# Substitutions in an antibody Fv against Faa4p

This site on the long chain fatty acid-CoA synthetase Faa4p, from Mycobacteriaceae, poses a mixed chemical problem. Glutamates and arginines lie among aliphatic and aromatic side chains, spread over helices, strands and loops. An antibody must cover the nonpolar surface while leaving charged and polar groups with water or a partner. All structures and binding outcomes here are computed predictions, not measurements.

Target sequence: MPMQPTLRRAQSLRSSRTHRKSFPTIGQSFDIEVTRETSGWLIRIPEIGGVTRARHRATVELAAREYIAERTGIPIGYIAIFVARETG

Starting Fv: VH: QVQLVQSGAEVKKPGSSVKVSCKASGGSLYKYLISWVRQAPGQGLEYLGYINQALGIINYNEKFKGRVTITADKSTSTAYMELSSLRSEDTAVYYCARSGGLTGGGDGPFDVWGQGTMVTVSS VL: DVVMTQSPLSLPVTLGQPASISCRSSQSLLFENGNNFLNWFQQRPGQSPRRLIYKASNRASGVPDRFSGSGSGTDFTLKISRVEAEDVGVYYCMQNVDPPITFGQGTKLEIK

Folding the sequences together gives this model.
């Protein structure tokens, strides 16, 4: 598929919750799966085969953005997070 | 120690296209962000776009949308930038640069640059 | 687009003396994780750019400790504590937090 990805600031991408990658955007959206653990949250990032963790649910998306930026080189402001599954 | 080696200088006529290559030596491009930046004579740096081949993700600076195509070939560790509908103001040195994660010293934004490819657009 | 404004654009310095280059952004580069996504590059005459500083204050591998970066939000500074002959070149700031990636116009450092 020859379509060029459109990028948006991370926060503005979250406003398109019902259509993750169906709207023209300037950012890259990544799905995460989050699971409550005894002392925090496990964060799986299937699209890059990544796993990371956060202590608090409120910081899960930020932790995911940091991990993705560090692993891929994509500027952190280009990264949007969509929680595709939450257990716990 | 990775090096990015770019294709040689090009002289092109207005309205034509140019395709510049950027090959990794001593390493791979596959998992890295490969960006393209240009510099017109006597001028500053201007971002064109990037590719992360492992993710299938391509980004273009909106200013160049429709004229720039960025691709990569995993088997040859080579990224390409093609600029179409060339104009005289596209005369510049074109650089590729690698970005990786921030673990380990040399990683991060634009941590390795190619040597540059001069593209001259003239009649 | 985020406009990156450098000053001065031309900076003659005596060998062994300090140098300071300012970069201001039209929008805050401070991300919600507390990091400023501001980078500094050096381009020696006839060469490709080389990264000096990332995240405002982190020296890249192999960069001498006479180079330092500071600042936050919209106001950033690159300092060279004692200028050496090999420091001649053009210095660029760059932001990589708000699309598209943008560079300052450059500061040409010369030995007077």
């Amino acid at each position: 598929m020859p379509m060029q990805p459109t990028l948006r600031r991370a926060q503005s991408l979250r406003s398109s919750r019902t259509h993750r990658k169906s709207f023209p955007t300037i950012g890259q959206s990544f799905d995460i799966e989050v699971t409550r653990e005894t002392s925090g949250w496990l964060i799986r990032i299937p699209e890059i085969g990544g796993v990371t963790r956060a202590r608090h649910r409120a910081t899960v998306e930020l932790a995911a953005r940091e991990y993705i930026a560090e692993r891929t080189g994509i500027p952190i402001g280009y990264i949007a997070i969509f929680v595709a599954r939450e257990t716990g | 120690q990775v090096q990015l080696v770019q294709s040689g200088a090009e002289v092109k006529k207005p309205g034509s296209s140019v395709k510049v290559s950027c090959k990794a030596s001593g390493g791979s491009l596959y998992k890295y962000l490969i960006s393209w930046v240009r510099q017109a004579p006597g001028q500053g740096l201007e971002y064109l776009g990037y590719i992360n081949q492992a993710l299938g993700i391509i980004n273009y600076n909106e200013k160049f949308k429709g004229r720039v195509t960025i691709t990569a070939d995993k088997s040859t560790s080579t990224a390409y930038m093609e600029l179409s509908s060339l104009r005289s103001e596209d005369t510049a040195v074109y650089y590729c640069a690698r970005s990786g994660g921030l673990t380990g010293g040399g990683d991060g934004p634009f941590d390795v640059w190619g040597q540059g490819t001069m593209v001259t657009v003239s009649s | 687009d985020v406009v990156m404004t450098q000053s001065p654009l031309s900076l003659p310095v005596t060998l062994g003396q300090p140098a300071s280059i300012s970069c201001r952004s039209s929008q805050s580069l401070l991300f919600e994780n507390g990091n400023n996504f501001l980078n500094w590059f050096q381009q020696r005459p006839g060469q490709s750019p080389r990264r000096l500083i990332y995240k405002a204050s982190n020296r890249a591998s192999g960069v001498p400790d006479r180079f330092s970066g500071s600042g936050s939000g919209t106001d950033f500074t690159l300092k060279i504590s004692r200028v050496e002959a090999e420091d001649v070149g053009v210095y660029y700031c760059m932001q990589n937090v708000d699309p598209p990636i943008t560079f300052g116009q450059g500061t040409k450092l010369e030995i007077k």

Numbering is sequential along each chain and follows no antibody scheme. In the starting model, heavy-chain CDR-H1 and CDR-H2 meet target Q28, F30, I48, T72 to I74 and Y78, while CDR-H3 reaches target E70. Light-chain CDR-L1 covers target L62, R65, E66 and I76, and CDR-L3 meets target P75 and Y78. Each design is compared with the parent sequence, meaning the best one so far.

## 1. Heavy-chain I58Y

The predicted affinity class for I58Y is essentially unaltered. This CDR-H2 residue only grazes target Q28 as either isoleucine or tyrosine, so the ring appears to add little. The pose shifts, and light-chain N96 leaves target P75. The parent sequence stays.

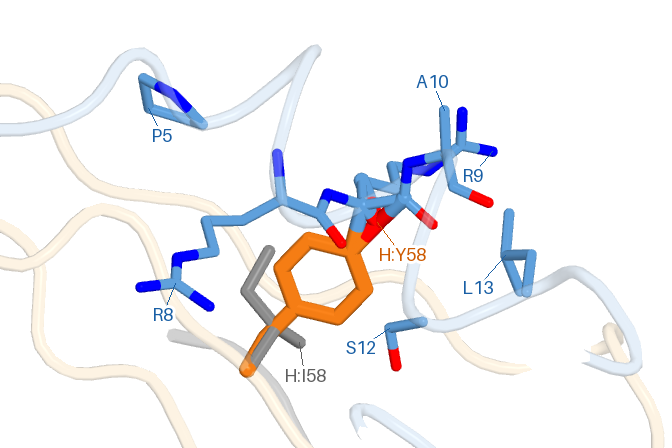
Heavy-chain I58Y, with the old side chain (gray) overlaid on the pose of the new (orange), near target P5, R8, R9 and L13 (blue). Only one of the repeated predictions is pictured each time, with dashes for its possible hydrogen bonds; the description keeps to bonds found in a majority of the models.

## 2. Heavy-chain L33S

Under L33S, the interface is predicted to become far weaker. The CDR-H1 leucine rests against target G73 and I74, and with serine the antibody cannot be placed reliably. A small hydroxyl side chain probably fails to cover this nonpolar stretch of loop. Leucine is kept.

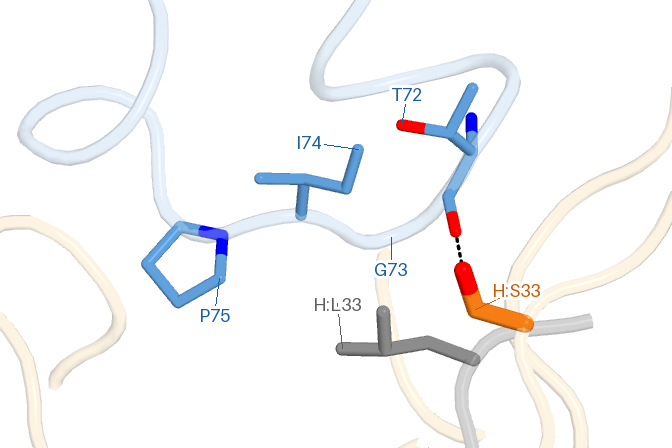
Heavy-chain L33S beside target T72, G73, I74 and P75.

## 3. Light-chain P99V

The computed binding outlook for P99V is positive. Proline in CDR-L3 contacts target Y78, whereas valine reaches both P75 and Y78. The pose moves, costing the hydrogen bond from heavy-chain N52 to target T72, the contact of heavy-chain I57 with target F30, and the salt bridge from light-chain E32 to target R65. Broader nonpolar coverage may outweigh these losses. P99V enters the parent sequence.

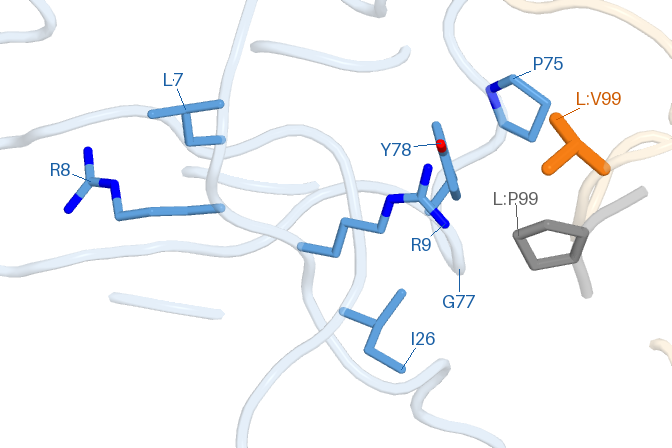
Light-chain P99V with target residues including P75, G77 and Y78.

## 4. Light-chain F31Q

With F31Q, predicted binding worsens sharply. The CDR-L1 phenylalanine lies against target L13, L62, R65 and I76, while the glutamine design yields no dependable pose. A flexible polar amide is probably a poor replacement for a broad hydrophobic ring. Phenylalanine stays.

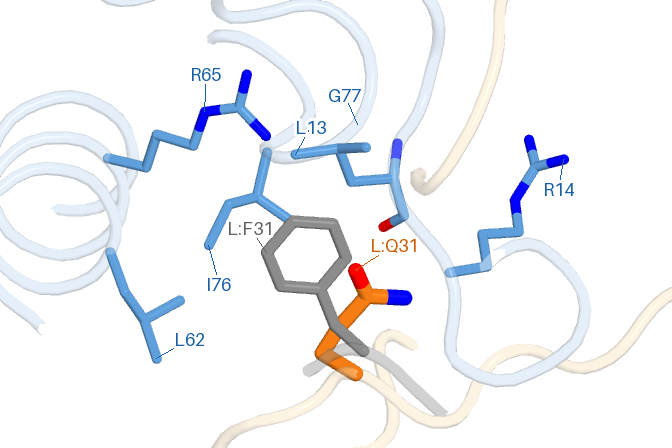
Light-chain F31Q overlaid on the earlier pose, near target L13, L62, R65 and I76.

## 5. Heavy-chain I58S

The predicted affinity class for I58S is severely compromised. In the current parent sequence, the isoleucine backbone hydrogen-bonds to target Q4; with serine, the placement of the antibody is uncertain. That contact does not explain the result, since serine has the same backbone. As tyrosine is tolerated in design 1, bulk here may support CDR-H2 itself. Isoleucine is retained.

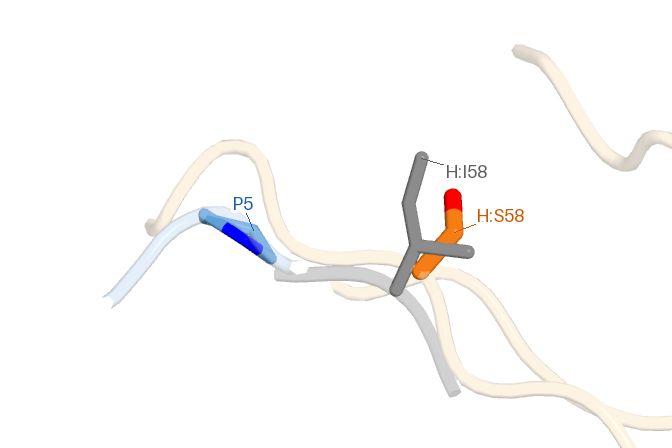
Heavy-chain I58S overlaid on the earlier pose, near target P5.

## 6. Heavy-chain G104D

Under G104D, the modelled interface becomes neither stronger nor weaker. The CDR-H3 glycine brushes target R71, and aspartate finds no lasting partner. Heavy-chain Y50 gains contact with target P75, and heavy-chain L102 with target R71, without clear benefit. The substitution is not carried forward.

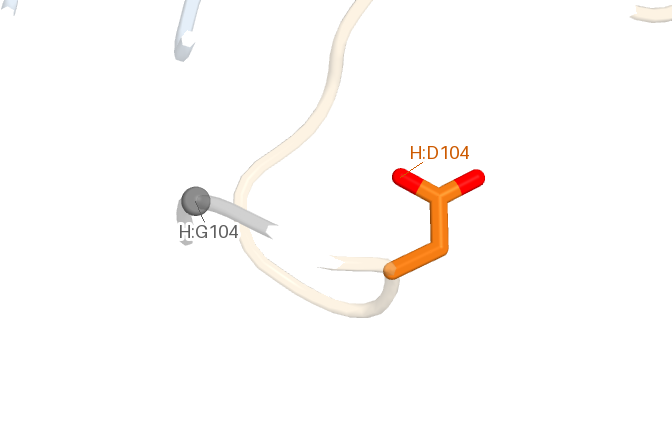
Heavy-chain G104D, with the old binder overlaid on the new pose and no target residue close enough to draw.

## 7. Heavy-chain T103D

The computed binding outlook for T103D is strongly positive. Both threonine and aspartate only skim target R71, so direct contact does not account for the gain. Elsewhere, heavy-chain L33 now meets target T72, heavy-chain N52 regains its hydrogen bond to that residue's backbone, and heavy-chain L102 settles against target R71. Aspartate may favor a better CDR-H3 conformation or attract the arginine from a distance. T103D joins the parent sequence.

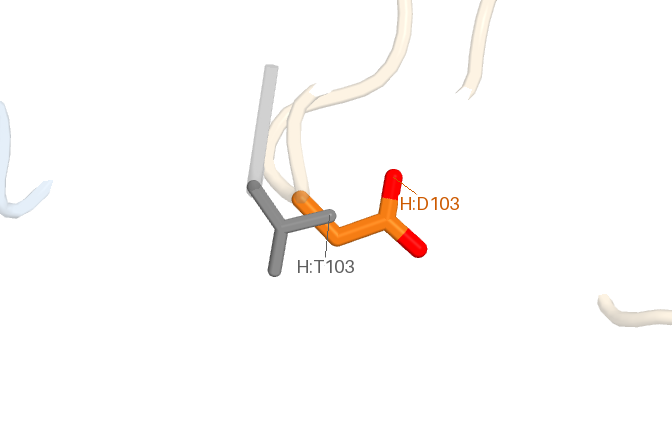
Heavy-chain T103D, with no target residue near enough to show.

## 8. Heavy-chain G101E

With G101E, predicted binding worsens greatly. The CDR-H3 glycine makes a backbone-to-backbone hydrogen bond with target R71, which glutamate trades for packing and a salt bridge. Heavy-chain L33 and N52 lose target T72, and heavy-chain L102 loses target I48. Glycine probably permits a close approach that is worth more than the charge pair, and it is kept.

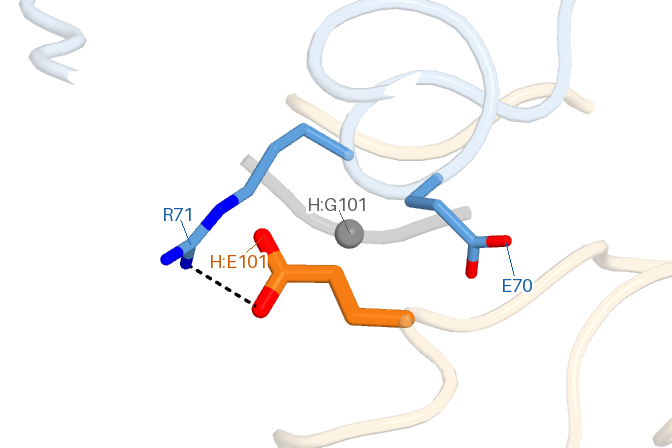
Heavy-chain G101E near target E70 and R71, with the old binder overlaid on the new pose.

## 9. Heavy-chain N52L

The predicted affinity class for N52L is improved. Asparagine in CDR-H2 hydrogen-bonds to the backbone of target T72. Leucine instead packs against that threonine, while heavy-chain L33 and L55 lose contact with it. A nonpolar side chain may be cheaper to bury here than an amide, which must shed water. N52L is carried forward.

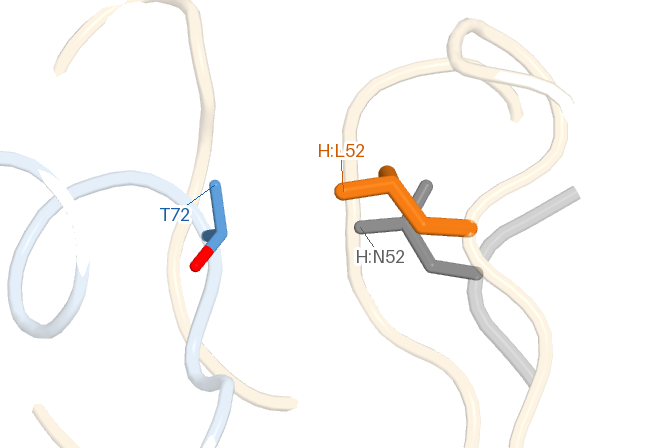
Heavy-chain N52L beside target T72.

## 10. Heavy-chain G104D

Under G104D, now in the updated parent sequence, the interface is expected to stay about as strong. Glycine and aspartate alike make only marginal contact with target R71. The pose shifts and heavy-chain D103 gains a backbone hydrogen bond to that arginine, but a further negative charge seems to offer no net advantage. Glycine remains.

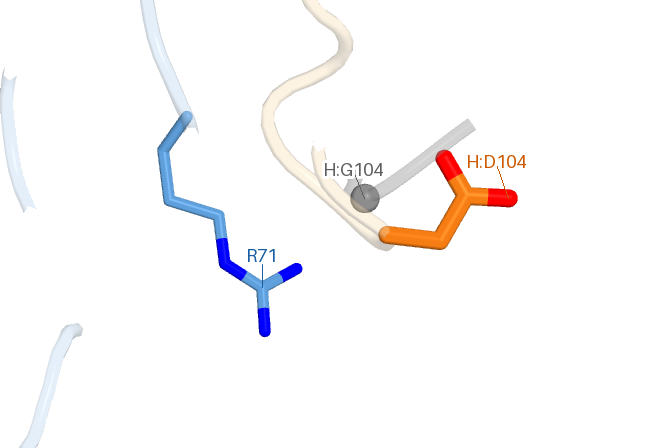
Heavy-chain G104D beside target R71.

## 11. Light-chain V99M

The computed binding outlook for V99M is neutral. Methionine covers target P75 and Y78 just as valine does, while the pose moves and heavy-chain I57 loses target I74. The longer side chain reaches no new partner, which suggests that valine is large enough. The parent sequence is unchanged.

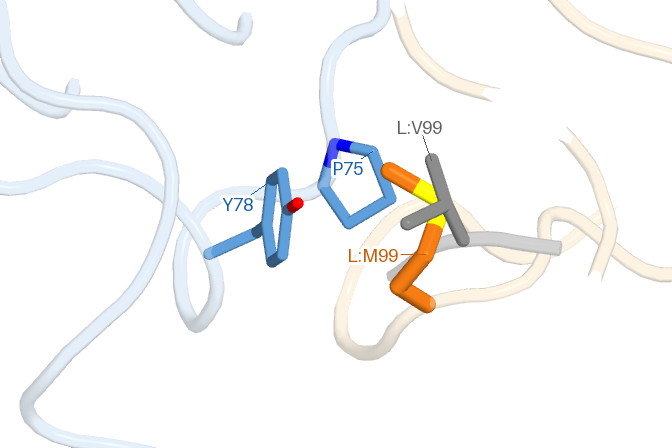
Light-chain V99M beside target P75 and Y78.

## 12. Light-chain N33H

With N33H, predicted binding worsens. Histidine preserves this CDR-L1 position's packing and hydrogen bond with target E66 but gives up target L62. In the shifted pose, light-chain N96 gains target P75, while heavy-chain L102 loses its packing and backbone pairing with target R71. The compact amide probably fits this helical surface better than a ring, and asparagine stays.

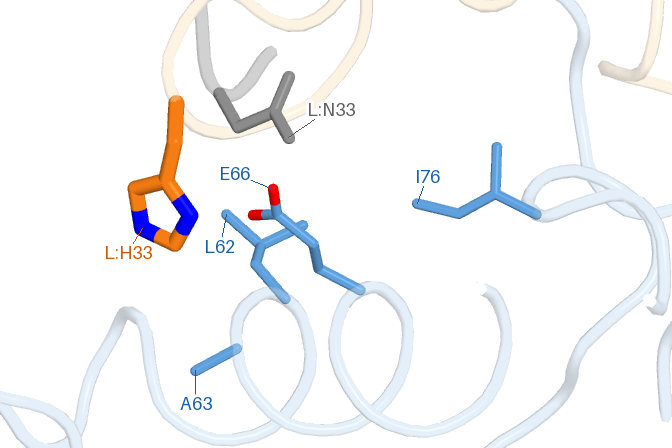
Light-chain N33H near target L62, A63, E66 and I76.

## 13. Heavy-chain Y50M

The predicted affinity class for Y50M is severely compromised. The CDR-H2 tyrosine lightly touches target I74, P75 and Y78, and methionine packs more closely on the latter two. The pose shifts and adds contacts, including heavy-chain N59 with target Y78. However, heavy-chain L55 and I57 lose target I48 and I74 respectively, and heavy-chain L102 loses backbone pairing with target R71. The rigid ring may hold the surrounding loops in register. Tyrosine is retained.

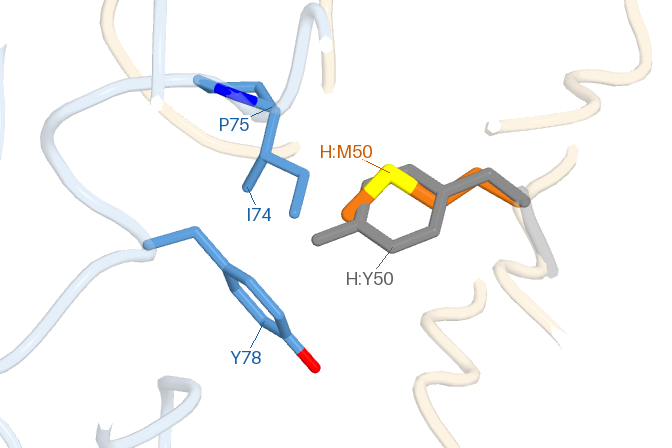
Heavy-chain Y50M near target I74, P75 and Y78, with the old binder overlaid on the new pose.

## 14. Light-chain F31K

Under F31K, the interface is predicted to become weaker. Phenylalanine spans target L62, R65 and I76, but lysine holds only I76, and heavy-chain L102 no longer pairs with the backbone of target R71. Lysine's methylenes may replace part of the ring, though its charge is probably unwelcome near target R65. The parent sequence stands.

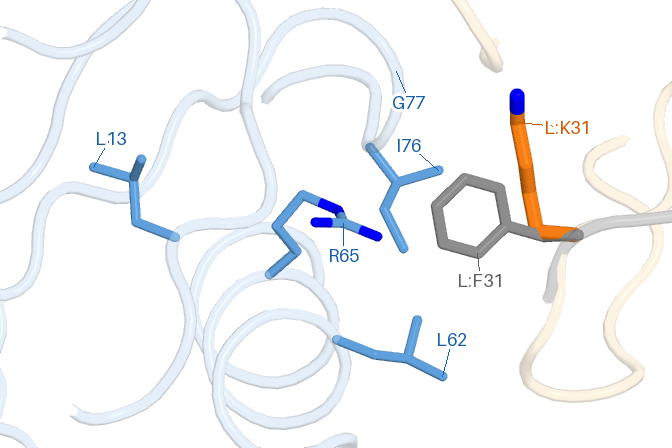
Light-chain F31K near target L13, L62, R65 and I76.

## 15. Light-chain F31S

The computed binding outlook for F31S is strongly negative. Serine exchanges all the ring's packing for a hydrogen bond to target E66, which light-chain N35 and F37 also engage. Heavy-chain L102 loses packing with target R71 and T72, along with its backbone pairing. As with glutamine and lysine, the likely cost is lost hydrophobic coverage. Phenylalanine is kept.

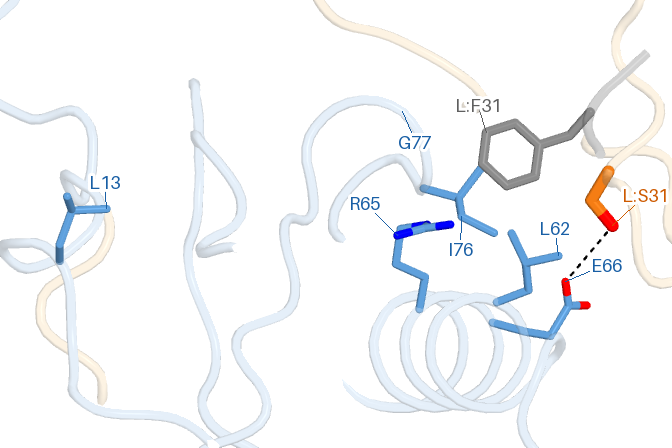
Light-chain F31S near target L62, R65, E66 and I76.

## 16. Heavy-chain L102Y

With L102Y, predicted binding worsens markedly. Like leucine, tyrosine contacts target I48, R71 and T72 and pairs with the R71 backbone. Yet the pose shifts, a further hydrogen bond to that arginine disappears, and heavy-chain G101 loses its own backbone pairing. New contacts from heavy-chain Y50 to target P75 and light-chain N35 to target E66 do not compensate. The larger ring may displace CDR-H3, and leucine stays.

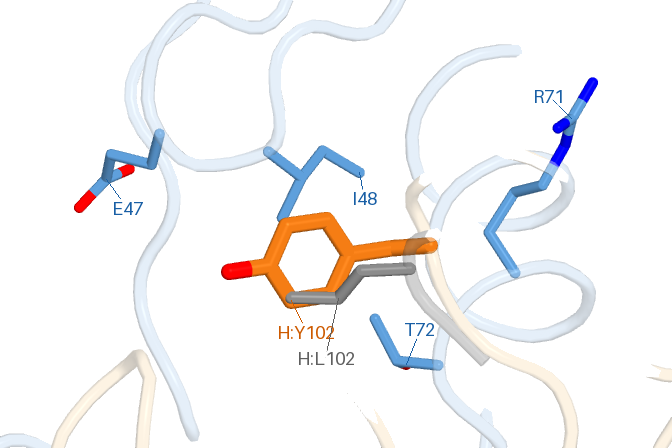
Heavy-chain L102Y near target E47, I48, R71 and T72.

## 17. Heavy-chain G56A

The predicted affinity class for G56A is essentially unaltered. The CDR-H2 glycine has no consistent partner, whereas alanine touches target P5. Heavy-chain L55 meanwhile loses target F30, so the changes may cancel. The substitution is not adopted.

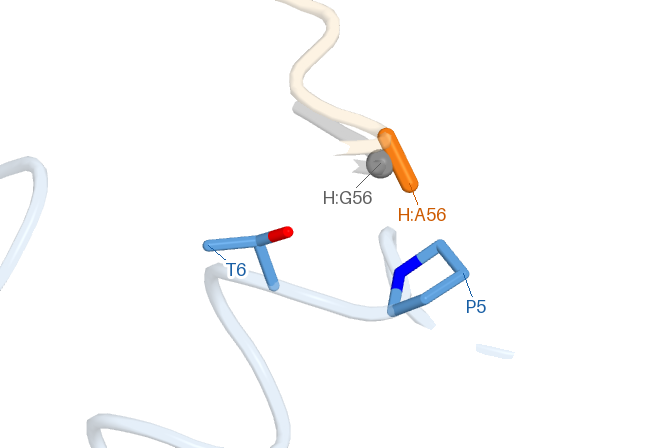
Heavy-chain G56A beside target P5 and T6.

## What this target wants from a binder

The best design carries light-chain P99V + heavy-chain T103D + heavy-chain N52L. It is predicted to bind far better than the start, and its interface is modelled with confidence.

Final Fv: VH: QVQLVQSGAEVKKPGSSVKVSCKASGGSLYKYLISWVRQAPGQGLEYLGYILQALGIINYNEKFKGRVTITADKSTSTAYMELSSLRSEDTAVYYCARSGGLDGGGDGPFDVWGQGTMVTVSS VL: DVVMTQSPLSLPVTLGQPASISCRSSQSLLFENGNNFLNWFQQRPGQSPRRLIYKASNRASGVPDRFSGSGSGTDFTLKISRVEAEDVGVYYCMQNVDVPITFGQGTKLEIK

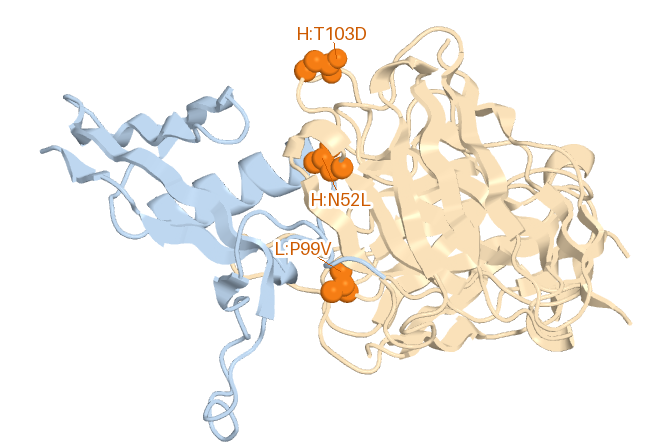
The final complex, with the target pale blue, the binder pale orange and side chains that differ from the start as orange spheres.

On the light-chain side, the predictions favor an aromatic F31 over target L62, R65 and I76, and a compact N33 that touches target L62 while hydrogen-bonding to E66. Valine or methionine at light-chain position 99 suits target P75 and Y78.

On the heavy-chain side, they favor leucines at 33 and 52 against target G73 and T72, with nonpolar L55 and I57 around target F30. In CDR-H3, G101 and L102 pair with the backbone of target R71, and aspartate is favored at heavy-chain position 103 but neutral at 104. Heavy-chain Y50 and a bulky residue at 58 appear to matter despite little side-chain contact with the target.

The predictions disfavor polar replacements for light-chain F31 or heavy-chain L33, and added bulk at heavy-chain 101 or 102. A new salt bridge or hydrogen bond is not expected to repay the loss of nonpolar packing and backbone pairing around target R71.